Side-chain swaps in a nanobody against an FAD-binding FR-type domain-containing protein

The target was an FAD-binding FR-type domain-containing protein from unclassified Euryarchaeota.

Target sequence: MPEFTLTLREVREEATDTRTFAFDSEPRVVARPGQYLLVSLDAPGDPRRGSRSLSIASAPSDPGLLLTTRVRTASPFKRALDGLAVGDRIRAKGPLGRFYLPEGDAPAVLIAGGIGVTPFRAMVRASIDAGRRSPVSLITSDRTPDSIVFREEFDAWSVAHPWFTVTRTVTRPAESGAPWTGPVGRIDERRIGPALRAGAVLVAGPPSFADGMQALLASAGIPGDRVQIERFQGY

Starting nanobody (binder), numbered sequentially: QVQLQESGGGLVQPGGSLRLSCAASGSIGGVDSMGWYRQAPGKQREPVAISLSNGDPAYAEPVKGRFTISRDNAQNKVYLQMNSLKPEDTAVYYCWLRNPRTYRSSWGQGTQVTVSS

Predicted complex (target, then binder):
Amino acid sequence: MPEFTLTLREVREEATDTRTFAFDSEPRVVARPGQYLLVSLDAPGDPRRGSRSLSIASAPSDPGLLLTTRVRTASPFKRALDGLAVGDRIRAKGPLGRFYLPEGDAPAVLIAGGIGVTPFRAMVRASIDAGRRSPVSLITSDRTPDSIVFREEFDAWSVAHPWFTVTRTVTRPAESGAPWTGPVGRIDERRIGPALRAGAVLVAGPPSFADGMQALLASAGIPGDRVQIERFQGY
Amino acid sequence: QVQLQESGGGLVQPGGSLRLSCAASGSIGGVDSMGWYRQAPGKQREPVAISLSNGDPAYAEPVKGRFTISRDNAQNKVYLQMNSLKPEDTAVYYCWLRNPRTYRSSWGQGTQVTVSS
């Protein structure tokens, strides 16, 4: 698999302990929404030898590749990533993966735990660009209100595009000083109602979240052949 | 760096009207969309009205039929006409734009709208 170069163009804060790294690639890489990159950094002492799979948050219409991930962990990889400066070059392989919103016009449900929302940002942006009219329901679960990623962007898109809805729950609002007046607790059967009528259900998040949602969907009678699951290892 | 300046907020009685305006200044290559968000005390900042890049307006459900957004593309200005104001419209109103080239949202400092008898 050929390697290519990413040049860091911009870094921005997305949420508490979460950053988006905007890269230009050489040669230019076009990823399908839902794909990821294998990113390599000089991270001495890293138990995974400075390499991680990072989901792509950008759609093809975005100018460049957006990688959004949590930072400020014990990982040497994450410290190296957080230490990059604009203009720095890193190596990557890909795009990789098959976690796709199916083609066609069937309603879809996207269920995200934490940073697992990243591929869904790419999918929603691409759906907007393609002039989609069929419903997409994004359902997210986050620990605290200030850990919600892409909140303003998804809210604006839901106002601008009637086919797109976003609903949110927060499991530990008291751990943050940020106000929260929305739903509290884990995603339960009442919140997955749109999945009963969906042609596709996509789940992305940490392994325990993904396992819980898989079980919930099965218990609600959602056929397994409509469900795709992407497990995000500890970033 | 894009700067946003809001004006037109104030105190108004229920049923009254206000017109907000926002001007973008500084270096911008183009704008994807511009609009208004609001934040009431103790609540999350929420979208109110968005003017899409093609000029089409979109409104949050609580303000449909009462608020009208308009946009001056030549001058990168956006306006919010607020009619039939209610106490629940009381909030700080923020001008917002999305620059498609930098992926940045830019925010104004906000203008207070207070609707009280």

All structures and binding outcomes below are computed predictions, and none has been measured.

1. The first candidate made the swap R101->E in CDR3 of the starting binder, which served as the initial template. R101 had formed a backbone hydrogen bond with target R9. Predicted binding was essentially unchanged, and the template was kept. E101 only grazed target R9 and P63, while binder Y103 traded its packing against target D62 for new contacts with R12 and R121. The positive charge at 101 appeared dispensable.

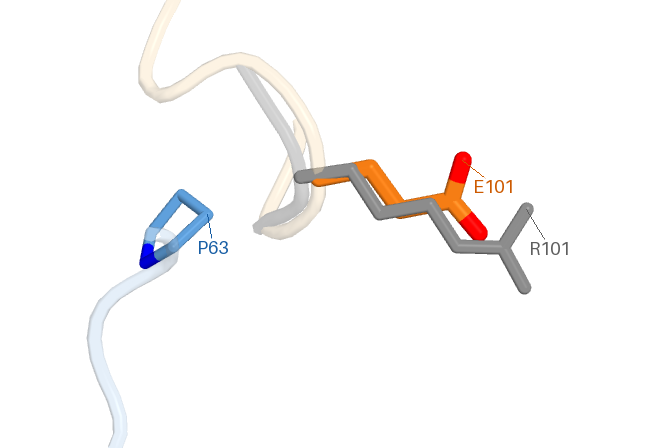
R101->E beside target P63; close-ups show the old side chain in gray, the new one in orange and target residues in blue. The close-ups each come from a single predicted structure, whose polar contacts are dashed; only those that persist from model to model count as bonds in the text.

2. Y59->K/R101->N combined a swap in CDR2, where Y59 lightly touched target V159, with another at the residue bonded to target R9. This candidate was a much poorer predicted binder and was dropped. It could not be placed reliably on the target. The tolerance of glutamate at 101 cast some suspicion on the lysine, but neither swap was tested alone.

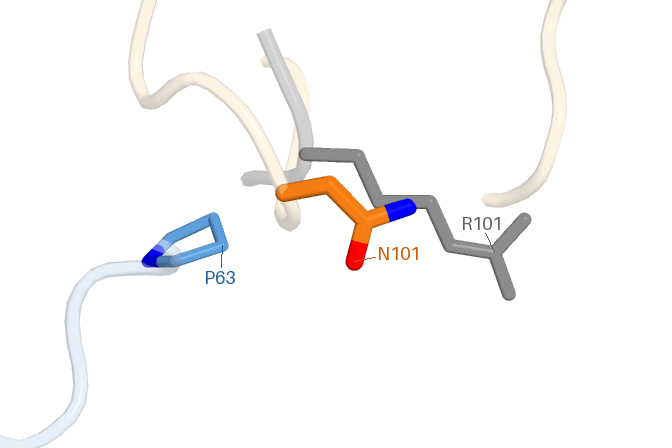
R101->N near target P63, with the candidate laid onto the template's pose.

3. L52->F enlarged a CDR2 side chain that rested against A160 in a target helix. The swap was expected to hurt greatly, so leucine stayed. No dependable binding pose emerged. A rigid aromatic ring may have been too bulky for a spot where leucine already reached the small alanine.

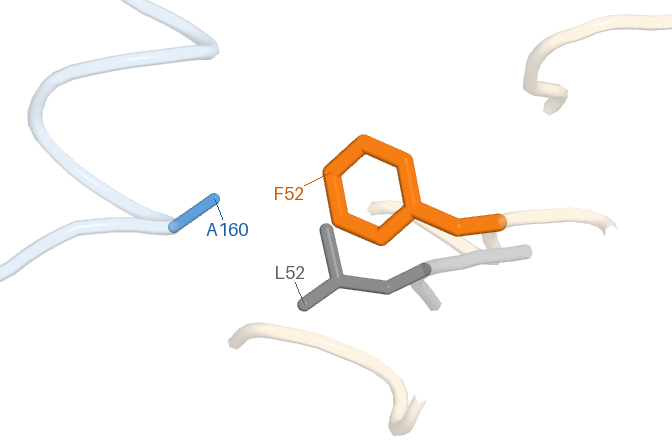
L52->F next to target A160.

4. D32->I replaced a CDR1 aspartate that formed a salt bridge with target R125. The candidate was neither a better nor a poorer predicted binder, and it was not adopted. I32 made no lasting contact. Binder W96 and R101 lost their contacts with target A156 and R9, respectively, while binder Y103 gained packing against target R12. The salt bridge evidently contributed little, as is common for solvent-exposed charge pairs.

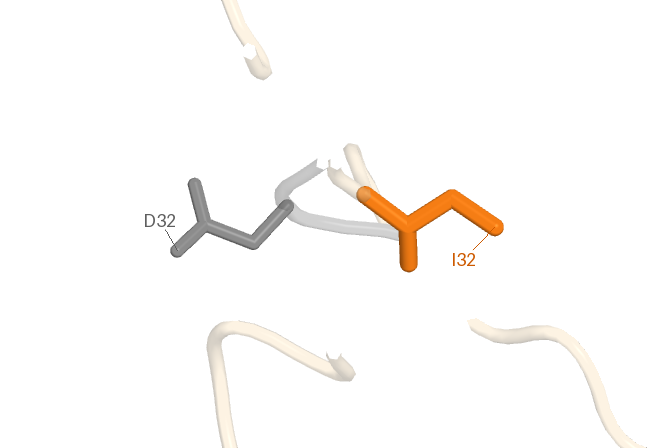
D32->I, with the old binder laid onto the new pose and no target residue near enough to draw.

5. Y103->T shortened a CDR3 residue that lay against target D62, P63 and L66, hydrogen-bonding to the D62 backbone and, through its own backbone, to target R12. The result was a much better predicted binder, which became the template. T103 hydrogen-bonded to R12 and rested against P63, while binder R101 lost its bond to target R9. A small, uncharged polar residue probably let the loop settle between the target's strand and loop more comfortably than tyrosine had.

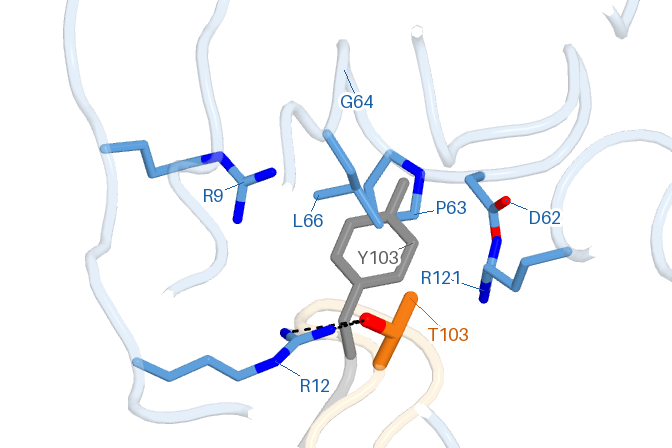
Y103->T among target R9, R12, D62, P63, G64, L66 and R121.

6. T103->D put a negative charge on the CDR3 residue that now touched target R12 and P63. It was expected to hurt badly and was discarded. The model found no convincing pose. Although aspartate could in principle pair with R12, target D62 and E153 were also nearby, and repulsion or the cost of burying a charge may have prevailed.

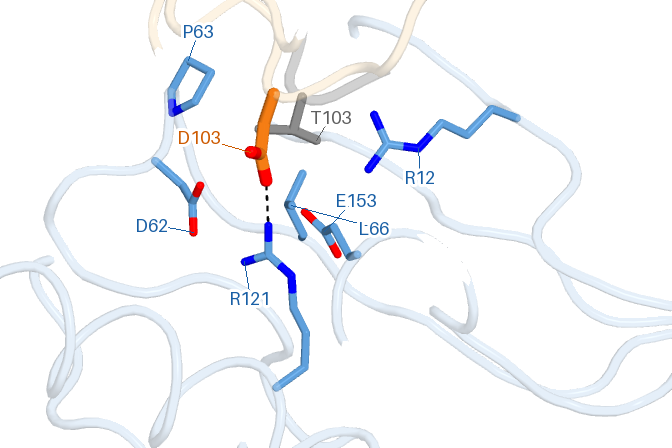
T103->D with target R12, D62, P63, L66, R121 and E153.

7. Y59->I exchanged the CDR2 tyrosine at the edge of target V159 for a branched aliphatic residue. This made a poorer predicted binder, and Y59 was retained. I59 remained just as peripheral. Binder I50 and T103 gained packing against target A156 and L66, respectively, while binder Q44 lost its hydrogen bond to the target P179 backbone. These shifts did not clearly explain the outcome; tyrosine may have supported the binder's own structure.

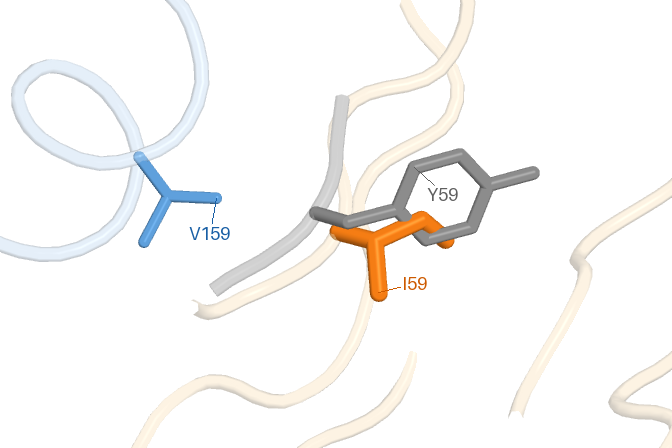
Y59->I near target V159.

8. A58->G removed a CDR2 methyl group that sat against V159 and A160 on the target helix. The swap was expected to help and was carried forward. G58 hardly touched either residue, but binder I50 now packed against target A156 and V159, and binder Q44 moved its hydrogen bond from the target P179 backbone to that of T181. Losing the methyl plausibly allowed the helix to seat better against I50.

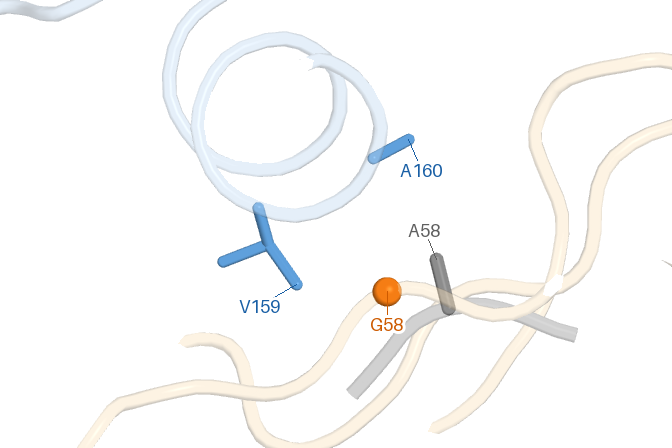
A58->G facing target V159 and A160.

9. P100->F introduced an aromatic ring in CDR3, where proline had only brushed target P63. A poorer predicted binder resulted, leaving the template as it was. F100 reached target S61, but binder L52 lost its packing against target H161. A large hydrophobic group may have gained too little at this polar margin to offset the disturbance elsewhere.

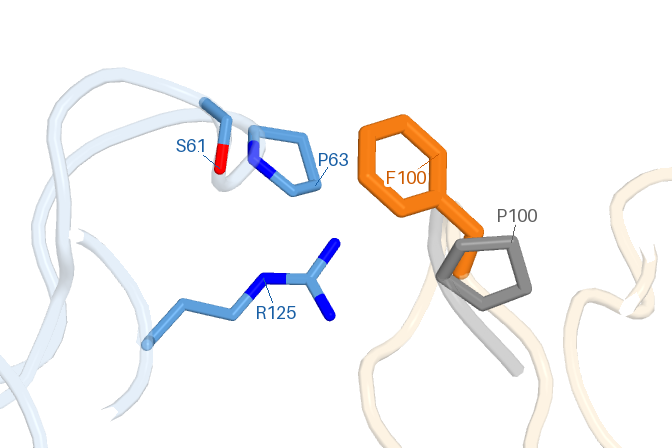
P100->F with target S61, P63 and R125.

10. G58->P placed a rigid residue in CDR2, where glycine lay just within reach of target V159 and A160. The candidate was a far poorer predicted binder and was set aside. Its pose could not be modelled with confidence. Proline adds bulk, restricts the backbone and removes an amide hydrogen. The order of glycine, alanine and proline suggested a need for minimal size or backbone freedom here.

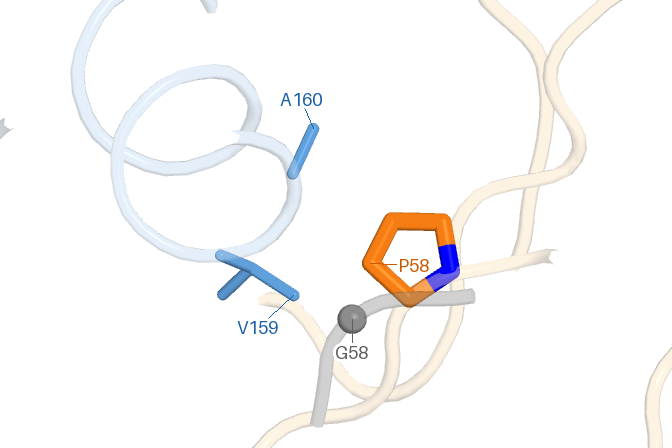
G58->P opposite target V159 and A160.

11. R101->F/R104->L made both of these CDR3 arginines hydrophobic. R101 had been marginal to target R9 and P63, whereas R104 lay against target E10 and R12 and formed a salt bridge with E10. Together the swaps were expected to hurt, and neither was kept. F101 skimmed P63, and L104 still touched E10 but could not pair with its charge. Binder T102 and T103 lost hydrogen bonds to R12, although binder R98 gained a salt bridge with target D62. Weaker polar anchoring to the strand was a likely cause, but the swaps were not separated.

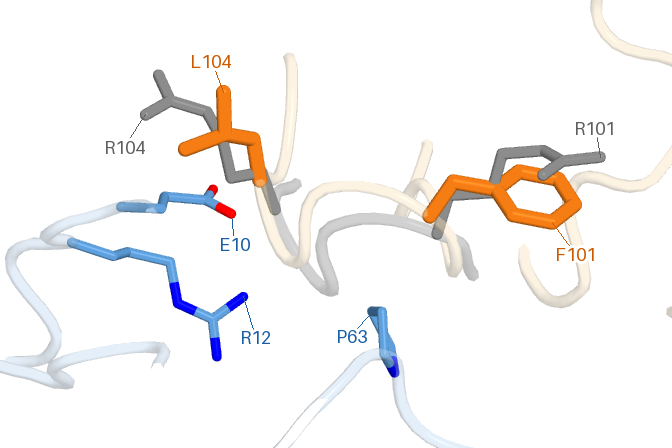
R101->F/R104->L beside target E10, R12 and P63.

12. T103->W installed the largest side chain at a CDR3 position that, in this template, hydrogen-bonded to target R12 and touched D62 and L66. It gave a poorer predicted binder, so threonine remained. W103 spread across target E10, R12, T20, A22, P63 and L66, but the hydrogen bonds to R12 from binder positions 102 and 103 disappeared. Broader packing apparently did not compensate for them.

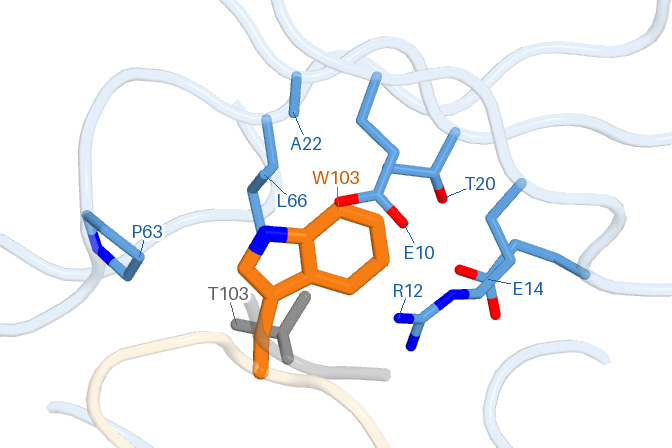
T103->W against target E10, R12, E14, T20, A22, P63 and L66.

13. R98->Y/P100->E made CDR3 less positive. R98 had formed a salt bridge with target E153 but also sat near the like charges of target R12 and R121, while P100 lightly touched target P63. This candidate was a better predicted binder and became the template. Y98 hydrogen-bonded to E153 and packed against it, and E100 lay at the fringe of target R125. The salt bridge from binder D32 to R125 was lost, as was packing of binder L52 and T103 against target H161 and L66, respectively. Relief of repulsion near the target's arginines was a plausible reason, though neither swap could be credited alone.

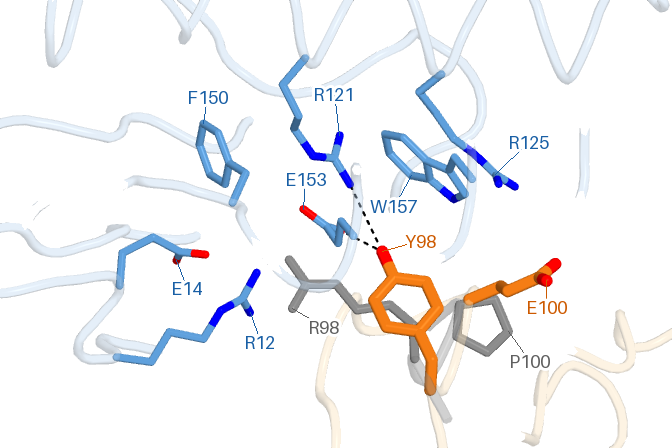
R98->Y/P100->E with target R12, E14, R121, R125, F150, E153 and W157.

14. M34->V shortened a CDR1 residue that had no persistent contact with the target. It was expected neither to help nor to hurt, and methionine was kept. V34 also stayed clear of the target, and binder Y37 lost a hydrogen bond to the target A156 backbone. The position probably faced the nanobody's core and tolerated either hydrophobic residue.

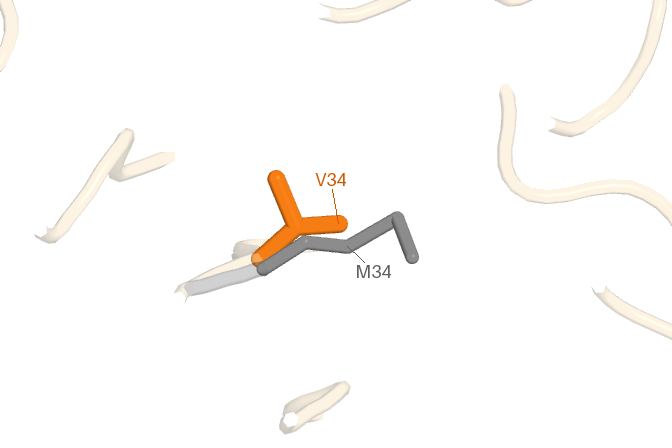
M34->V, with no target residue close enough to draw.

15. T102->Y enlarged a CDR3 residue whose backbone hydrogen-bonded to target R12. The swap produced a much poorer predicted binder and was rejected. Y102 made only glancing contact with target R12 and P63, although binder L52 regained target H161. Since the missing bond had involved the backbone, the ring probably acted by shifting the loop.

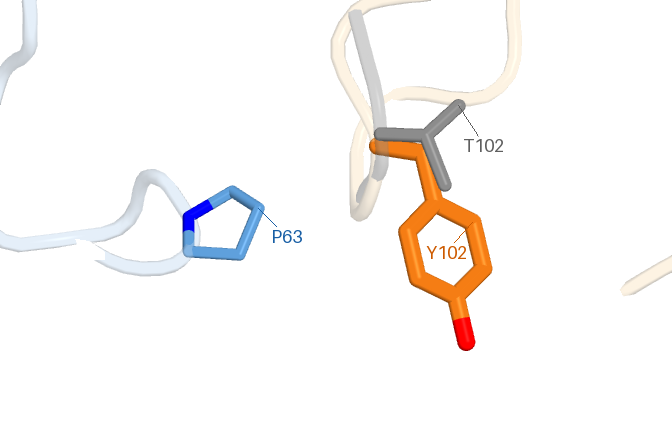
T102->Y near target P63.

16. T103->R brought a long, positive side chain to the CDR3 site where threonine hydrogen-bonded to target R12 and touched D62. This was expected to hurt severely, and the template stood. R103 formed salt bridges with target E14 and E153 and contacted R12 through packing and a backbone hydrogen bond, but it lay close to the positive charges of both R12 and R121. Binder Y37 also lost its bond to target A156. Crowding and repulsion probably outweighed the new pairs.

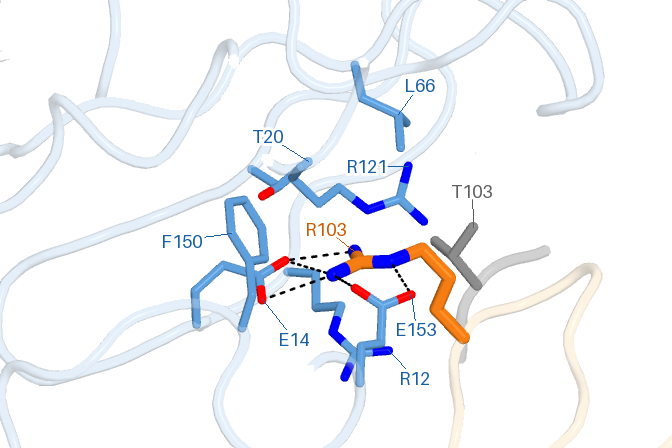
T103->R among target R12, E14, T20, L66, R121, F150 and E153.

17. T103->Q offered a longer, neutral polar residue in place of the same CDR3 threonine, with its contacts to target R12 and D62. The candidate was a far poorer predicted binder and was not retained. Q103 hydrogen-bonded to D62 instead of R12 and packed against D62 and target L66, while binder R104 gained contact with R12. Neutral polarity was evidently insufficient, and threonine's short, branched shape seemed to matter too.

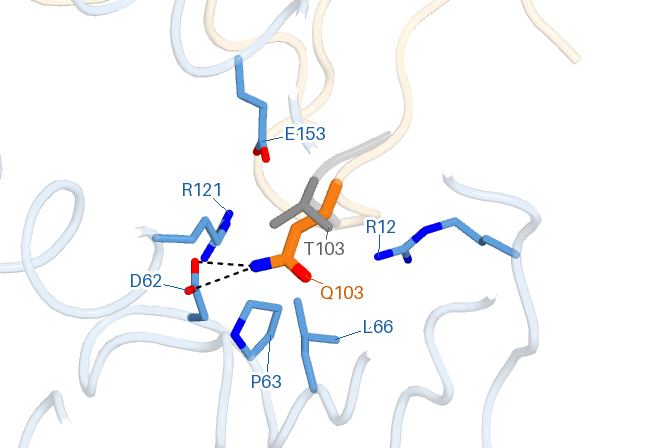
T103->Q with target R12, D62, P63, L66, R121 and E153.

The best design overall was candidate 13, carrying A58->G/R98->Y/P100->E/Y103->T. It was a much better predicted binder than the starting nanobody, and its interface was modelled with confidence.

Final sequence: QVQLQESGGGLVQPGGSLRLSCAASGSIGGVDSMGWYRQAPGKQREPVAISLSNGDPGYAEPVKGRFTISRDNAQNKVYLQMNSLKPEDTAVYYCWLYNERTTRSSWGQGTQVTVSS

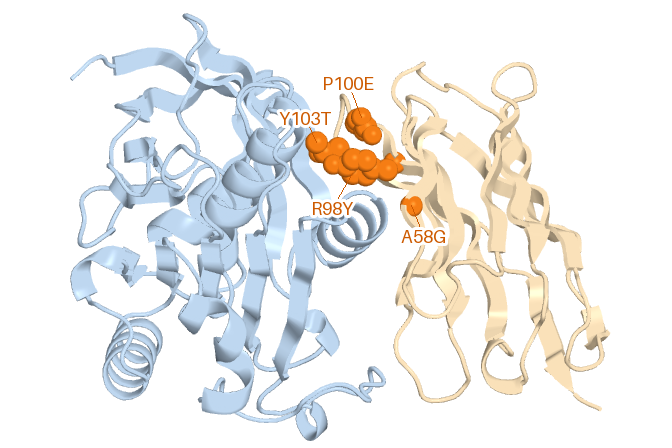
The final complex, with the target in pale blue, the binder in pale orange and side chains that differ from the start as orange spheres.

The predictions favored a binder that covered the target's helix from R151 to A160 with its framework and CDR2. Aromatic binder residues Y37, W96 and W107 lay against target E152, while hydrophobic P47, I50 and L52 covered the stretch from target D155 to A160. Binder Q44 reached target R151, W180 and T181. Of these, only L52 was varied, and it was preferred to phenylalanine. Nearby, glycine was favored at binder position 58 and tyrosine at 59.

In CDR3, the predictions favored compact threonines at 102 and 103 to hydrogen-bond with target R12. They also favored designs with R104 paired to target E10 and with neutral Y98 on target E153 alongside E100, although those preferences rested on combined swaps. Binder positions 32, 34 and 101 tolerated the single swaps tried. The changes to avoid were aromatic bulk at 52, 100, 102 or 103, proline at 58, and a long side chain or either charge at 103, even where these added contacts.